The binder covered a largely helical, acid-rich face of its target, a contact-dependent growth inhibition system immunity protein from an unclassified Jatrophihabitans. All the structures and outcomes here were computed, and none was measured.

Target: MKDFKALENLLAGYLHEDWRDEYESAWSAIRDFALSEPTHAPALGAEVHDLLERFSDEDDAVVAQFLTSDLGLGYAAEADGWGSYREWLLAVADQVDELLRGQPPEPPDRPRSGSAQV

Starting design, a 94-residue minibinder: SSELYAILRELRRRLHLSGYMGLDPVDEEEVREEVRREVRRVLREYFGDGLEDVEVAKIRFLEDEDGRIDMVIARLKIEVDGRERYASMIYERR

Backbone model:
Amino acid sequence: MKDFKALENLLAGYLHEDWRDEYESAWSAIRDFALSEPTHAPALGAEVHDLLERFSDEDDAVVAQFLTSDLGLGYAAEADGWGSYREWLLAVADQVDELLRGQPPEPPDRPRSGSAQV
Amino acid sequence: SSELYAILRELRRRLHLSGYMGLDPVDEEEVREEVRREVRRVLREYFGDGLEDVEVAKIRFLEDEDGRIDMVIARLKIEVDGRERYASMIYERR
């Protein structure tokens, strides 16, 4: 996808349908992306925000479908307790930004906002 | 292991699929064989006779607006000293 090259690189290349063969966690894949992609990693945050703006009037299912069908995502955010793919994408952008600024904090085992079911 | 991650990064630096960038999609088997050959060549430098097998499990072509190859993703299965490893190689036109 022309508009979302950094996202496509991360999703199709690292968080693809067989990502569990290569990585112990989604965090490990995202960390490898940030360390391995010095051109794409700095652009990821802006792309996430551009994507979420483009789909601002859409259900989360439409966002999830675009990520999987057009950008090659194989990771299932709901399986890790994320409330939405939007929430997950924002968390990914934050994680990559933290990695680029220096030593990252320990990766979360699960999303912070996902502890309450309702 | 930490050594595996360093080898995978070096693998990405040494492999070139630039000859496919900007072309119409080609037969997957031709690309698979070229990738397999080049990966074996590079990994032999690190593992020598310990490199038992390299398989290209999947090839994906991602295309630009004109239908020309813009990114190639090769998913590898590597057998070294009796241990099976998976890795992805990503190459793109920039």
């Amino acid at each position: 996808m022309k508009d979302f090259k950094a996202l496509e690189n991360l999703l199709a290349g690292y968080l693809h349908e067989d990502w569990r063969d290569e990585y112990e966690s989604a965090w490990s894949a995202i960390r490898d992306f940030a360390l391995s992609e010095p051109t794409h990693a700095p652009a990821l945050g802006a792309e996430v925000h551009d994507l979420l703006e483009r789909f601002s009037d859409e259900d989360d299912a439409v966002v999830a479908q675009f990520l999987t069908s057009d950008l090659g995502l194989g990771y299932a955010a709901e399986a890790d307790g994320w409330g939405s793919y939007r929430e997950w994408l924002l968390a990914v952008a934050d994680q990559v930004d933290e990695l680029l600024r220096g030593q990252p904090p320990e990766p979360p085992d699960r999303p912070r906002s996902g502890s309450a079911q309702v | 292991s930490s050594e595996l991650y360093a080898i995978l990064r070096e693998l990405r630096r040494r492999l070139h699929l630039s000859g496919y960038m900007g072309l119409d999609p080609v037969d997957e088997e031709e690309v698979r064989e070229e990738v397999r050959r080049e990966v074996r060549r590079v990994l032999r430098e690190y593992f020598g006779d310990g490199l038992e097998d390299v398989e290209v499990a999947k090839i994906r072509f991602l295309e630009d607006e004109d239908g020309r190859i813009d990114m190639v993703i090769a998913r590898l299965k590597i057998e070294v000293d009796g241990r099976e490893r998976y890795a992805s190689m990503i190459y793109e036109r920039r």

The binder met this face with three strands and its first helix. Each step changed the reference, meaning the best design up to that point, and was compared with it.

Step 1 was I73V/R75A, on the binder's second strand. I73 had rested against target A12, while R75 had lain along target H16 and paired with E17. Computed binding went down. No reliable pose emerged, so the effects of trimming a hydrophobic side chain and removing a charge could not be separated.

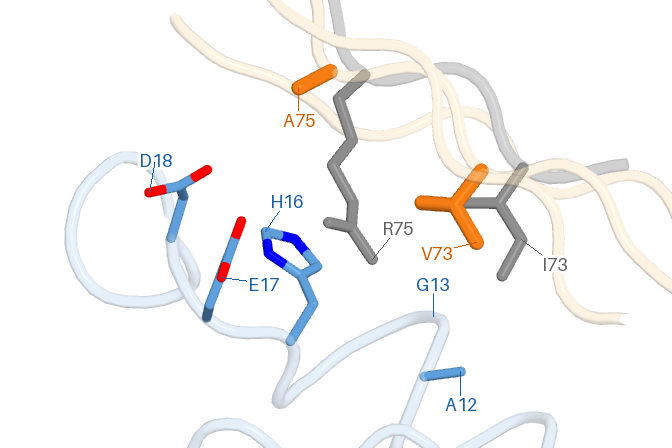
I73V/R75A near target A12, H16 and E17, with old side chains gray, new ones orange and target residues blue, as in all the close-ups. Each close-up shows one of several predicted models, with close polar atoms joined by dashes; the text goes by what most predictions agree on, which may be fewer bonds.

Step 2 combined R12K/H16R on the first helix with L62V on the first strand. Binder R12 had touched and hydrogen-bonded to target Y14, binder H16 had lacked a steady partner, and L62 had met target E8. Predicted affinity increased, and this became the reference. K12 stayed against target Y14 without the hydrogen bond, V62 still met target E8, and R16 found no consistent partner. These contacts did not explain the gain or single out one change.

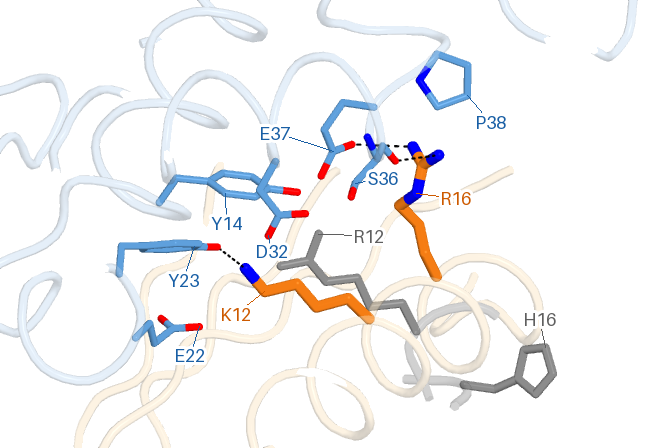
R12K/H16R beside target Y14, E22, Y23, S36 and E37.

In step 3, V62I enlarged the valine that sat against target E8. The change was predicted to be harmful. Isoleucine kept that contact, and binder M71 picked up target H40, so no lost interaction accounted for the result. The site may simply have suited a smaller side chain.

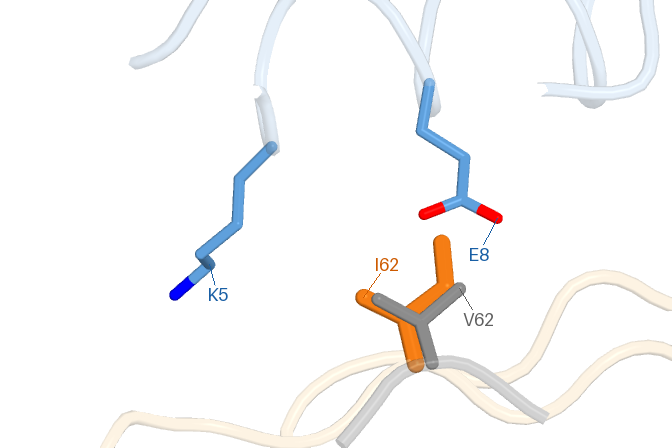
V62I with target K5 and E8.

Step 4 tried Y5H/M71V/Y86L. On the first helix, Y5 had grazed target E22 and D32. On the second strand, M71 had touched target N9. On the third, Y86 had lain against target D18 and D21, with a backbone hydrogen bond to the latter. Computed binding fell sharply. The complex could not be modelled with confidence, and no single change could be blamed.

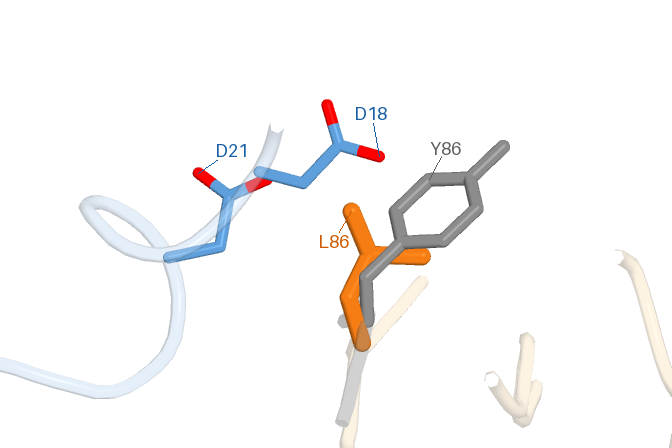
Y86L next to target D18 and D21.

Step 5 changed that same tyrosine, the one against target D18 and D21, on its own: Y86R. This was expected to help and was carried forward. Arginine gave up target D21 but formed a salt bridge with D18. On the helix, binder Y5 reached target D21, and R9 engaged target Y23 and the E22 backbone. A positive charge plausibly suited this acidic loop, though the helix contacts may also have contributed.

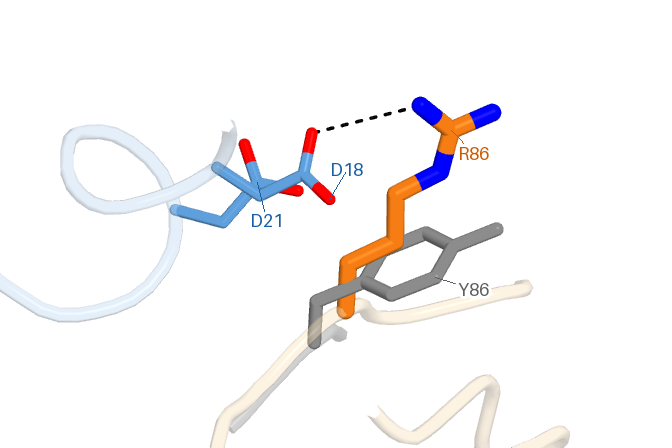
Y86R alongside target D18 and D21.

Step 6, A87Y, replaced the neighbouring alanine, which had nestled against target E22. Predicted affinity decreased steeply. The tyrosine hardly reached that glutamate, binder R9 lost target E22 and Y23, and K12 lost target Y14. The ring probably did not fit and displaced the helix from its partners.

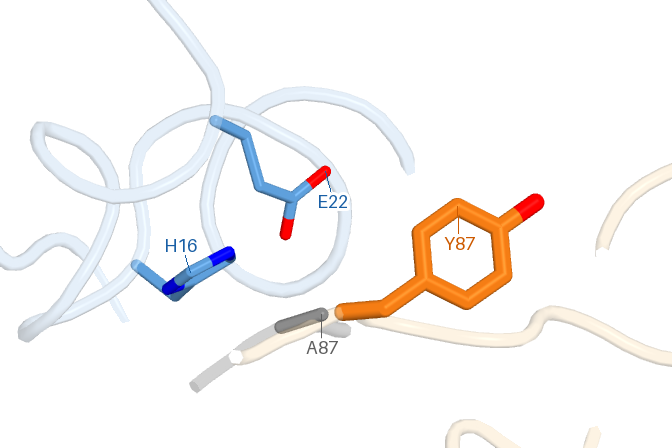
A87Y with target H16 and E22.

In step 7, E65R reversed the charge of a binder loop residue that had only brushed target K2. It was predicted to be harmless but no improvement, so the reference stood. Arginine was just as peripheral, which probably explained why the charge mattered so little. Binder S88 lost a hydrogen bond to the target G13 backbone at no evident cost.

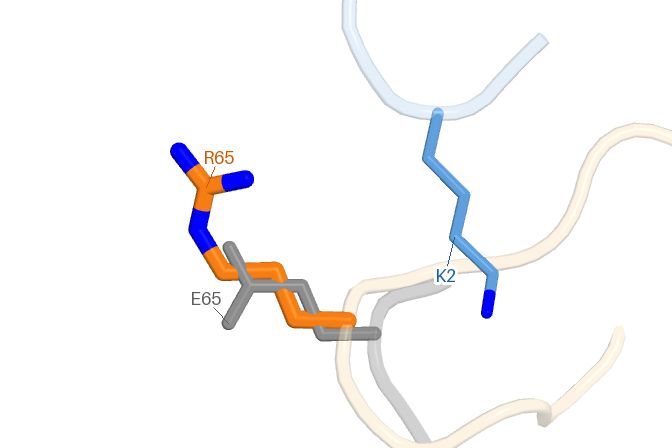
E65R near target K2.

Step 8 restored two original residues with K12R/R86Y. K12 had by then been touching target Y14, pairing with E22 and hydrogen-bonding to Y23, while R86 had paired with target D18. Computed binding stayed about level, and the reference was kept. R12 retained only target Y14, and Y86 traded the salt bridge for a backbone hydrogen bond to target D21. Binder E92 gained a hydrogen bond to target N9, while R9 lost its bond to the E22 backbone. Neither salt bridge appeared essential, although the two changes could have offset each other.

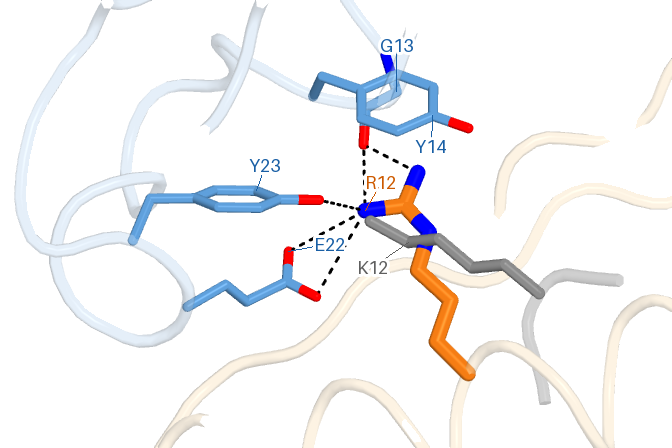
K12R among target G13, Y14, E22 and Y23.

Step 9 tested I73V alone, taking one carbon from the side chain over target A12. Computed binding dropped a long way. Valine still touched that alanine, and binder E92 bonded to target N9, but K12 lost target Y14 and R86 lost its salt bridge to target D18. Isoleucine's extra reach may have set how the whole sheet sat on the target helix.

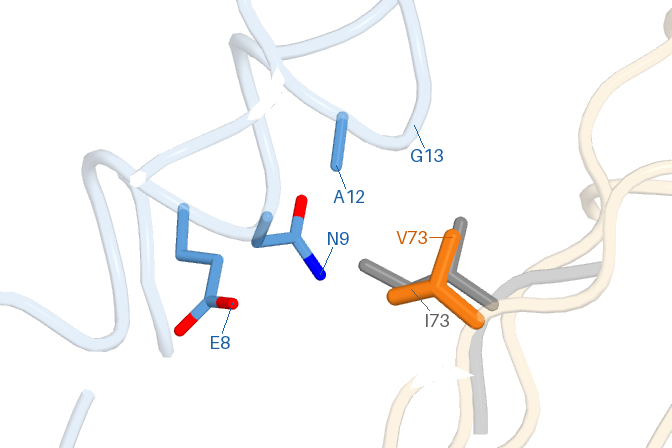
I73V facing target E8, N9, A12 and G13.

Step 10, R86N, put a neutral amide in place of the arginine paired with target D18. Predicted affinity was essentially unchanged, and arginine stayed. Asparagine touched target D18 and D21 and hydrogen-bonded to D21, including through the backbone, while binder I73 added target E8. Hydrogen bonding could apparently stand in for charge here.

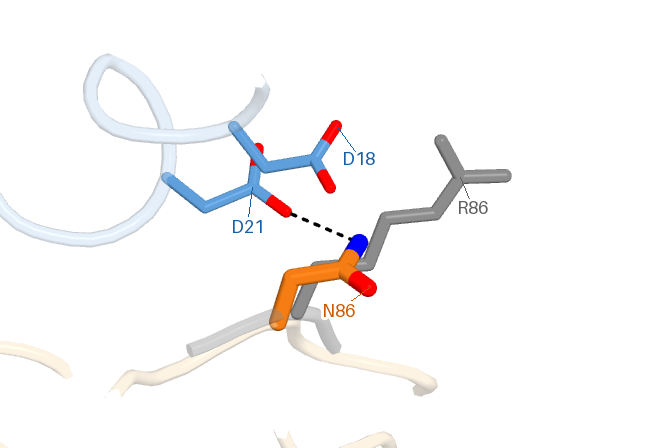
R86N beside target D18 and D21.

Step 11 was Y5R, at a helix position that had been resting on target D21 and E22. Computed binding went up, giving a new reference. Arginine stretched along target E22, Y23 and E24 and hydrogen-bonded to the R20 backbone. Binder R86 gained a backbone bond to target D21, although K58 lost its salt bridge to target E17 and S88 its bond to the G13 backbone. A long, flexible, positive side chain likely followed this acidic stretch better than a rigid ring.

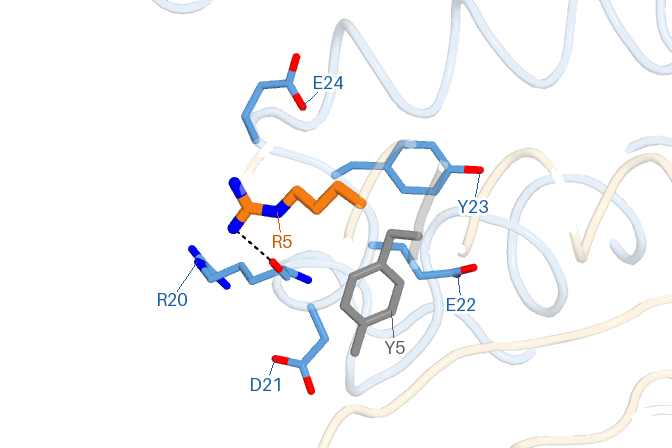
Y5R along target R20, D21, E22, Y23 and E24.

In step 12, L8F altered a helix residue that had only skimmed target D21 and E22. The change was expected to hurt. Phenylalanine likewise made only faint contact with target E22. Binder R5 gained a bond to that residue's backbone, but R16 lost a salt bridge to target E37. The added bulk may have nudged the helix without providing useful contact.

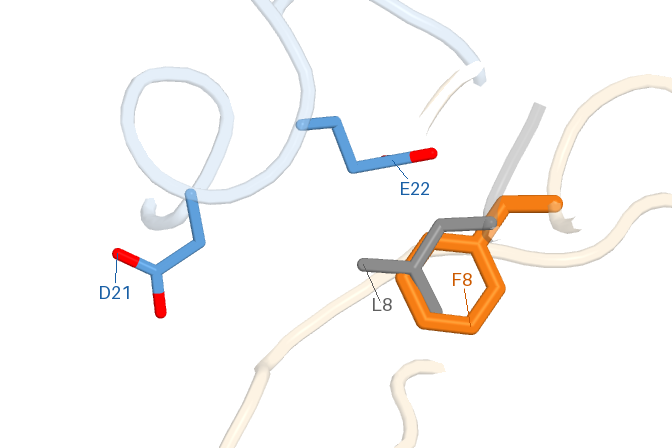
L8F near target D21 and E22.

Step 13 was S88A, on the third strand. The serine had sat against target G13 and H16, hydrogen-bonded to the A12 backbone, and made a backbone bond with target E22. Removing its hydroxyl was predicted to be helpful, and the change was kept. Alanine preserved everything except the bond to target A12. Binder M71 gained target K5, while R16 lost its pairing with target E37. Burying a hydroxyl means stripping away its water, and that hydrogen bond may not have repaid the cost.

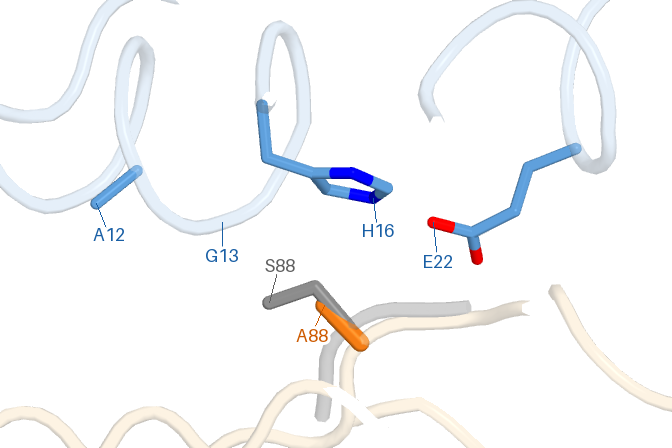
S88A amid target A12, G13, H16 and E22.

Step 14, R9Y, replaced a helix arginine that had bonded to the target E22 backbone, leaned on Y23 and paired with E24. Predicted affinity decreased. Tyrosine kept none of these and merely grazed target S36, while binder M71 lost target K5. The ring evidently could not replace arginine's combination of reach and charge.

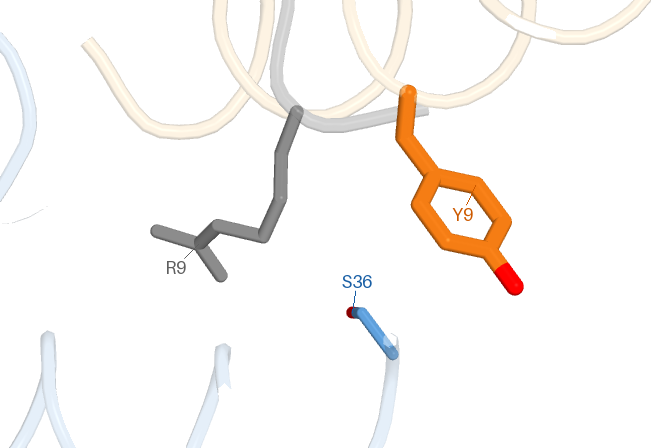
R9Y near target S36, with the old binder laid onto the new pose.

Step 15 paired R85L/E92Y, toward opposite ends of the third strand. R85 had scarcely touched target D21. E92 had contacted and hydrogen-bonded to target H40, but sat close to the like-charged E37. Computed binding rose, and both changes entered the reference. L85 remained marginal, whereas Y92 lay against target H40 and hydrogen-bonded to N9, E37 and H40. Binder R5, R16 and V62 gained contacts with target E24, the S36 backbone and K5, respectively, while M71 lost target K5 and R75 its salt bridge to E17. Replacing repulsion with hydrogen bonding was a plausible reason, but neither change was tested alone.

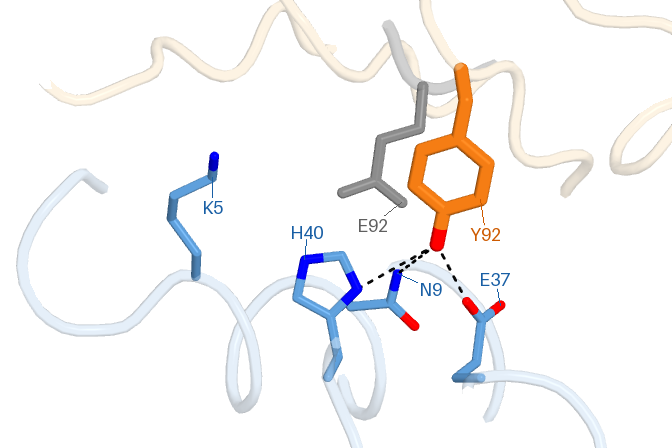
E92Y with target K5, N9, E37 and H40.

Step 16 tried R16F/I73A/A87G. Binder R16 had hydrogen-bonded to target Y14 and the S36 backbone, I73 had covered target E8 and A12, and A87 had touched target E22. Together the changes were predicted to be very harmful, and no dependable pose was found. Shortening binder position 73 was a suspect given step 9, but losing the arginine's bonds or loosening the strand with glycine could also have mattered.

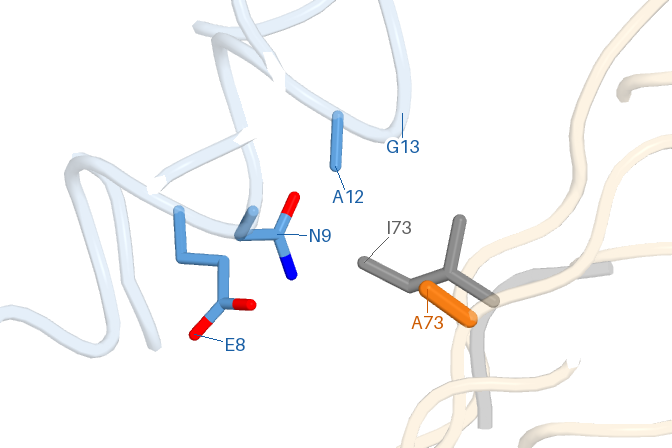
I73A opposite target E8, N9, A12 and G13.

Step 17 was R9N, where the arginine had been lying against target Y23 and D32 and pairing with E24. Predicted affinity plunged. Asparagine made only a glancing contact with target E22, and binder Y92 lost its hydrogen bond to target H40. Binder K12 bonded to target Y23 and R75 paired with target E17, but these did not compensate. As with tyrosine, the missing length and charge were the likely cause.

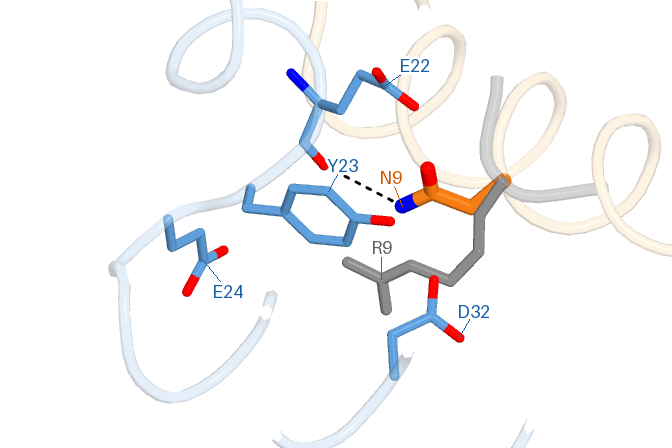
R9N near target E22, Y23, E24 and D32.

The best design overall came from step 15 and carried Y5R/R12K/H16R/L62V/R85L/Y86R/S88A/E92Y. Its interface was modelled confidently, and its computed binding was far above that of the start.

Final design: SSELRAILRELKRRLRLSGYMGLDPVDEEEVREEVRREVRRVLREYFGDGLEDVEVAKIRFVEDEDGRIDMVIARLKIEVDGRELRAAMIYYRR

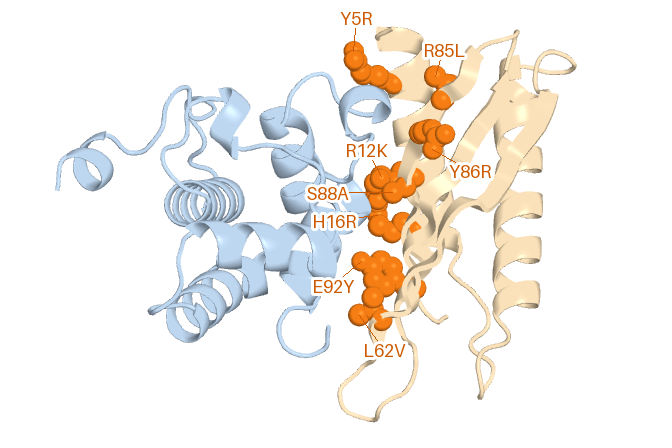
The whole final complex, with the target pale blue, the binder pale orange and side chains that differ from the start as orange spheres.

The predictions favored long, positive side chains on the binder's first helix, especially arginines at 5 and 9 against target E22 to E24, with K12 and R16 present beside target Y14. On the sheet, they favored closely fitted nonpolar residues: isoleucine at 73 over target A12, valine at 62 by target E8, and alanines at 87 and 88 against target E22, G13 and H16. Binder I90, never varied, covered target G13 and Y14. Arginine or asparagine suited position 86 beside target D18 and D21, and the best design had a tyrosine at 92, rather than an acid, near target E37 and H40.

The predictions argued against shortening binder position 73, replacing R9 with tyrosine or asparagine, and adding bulk at 8, 62 or 87, while the charge at 65 made little difference.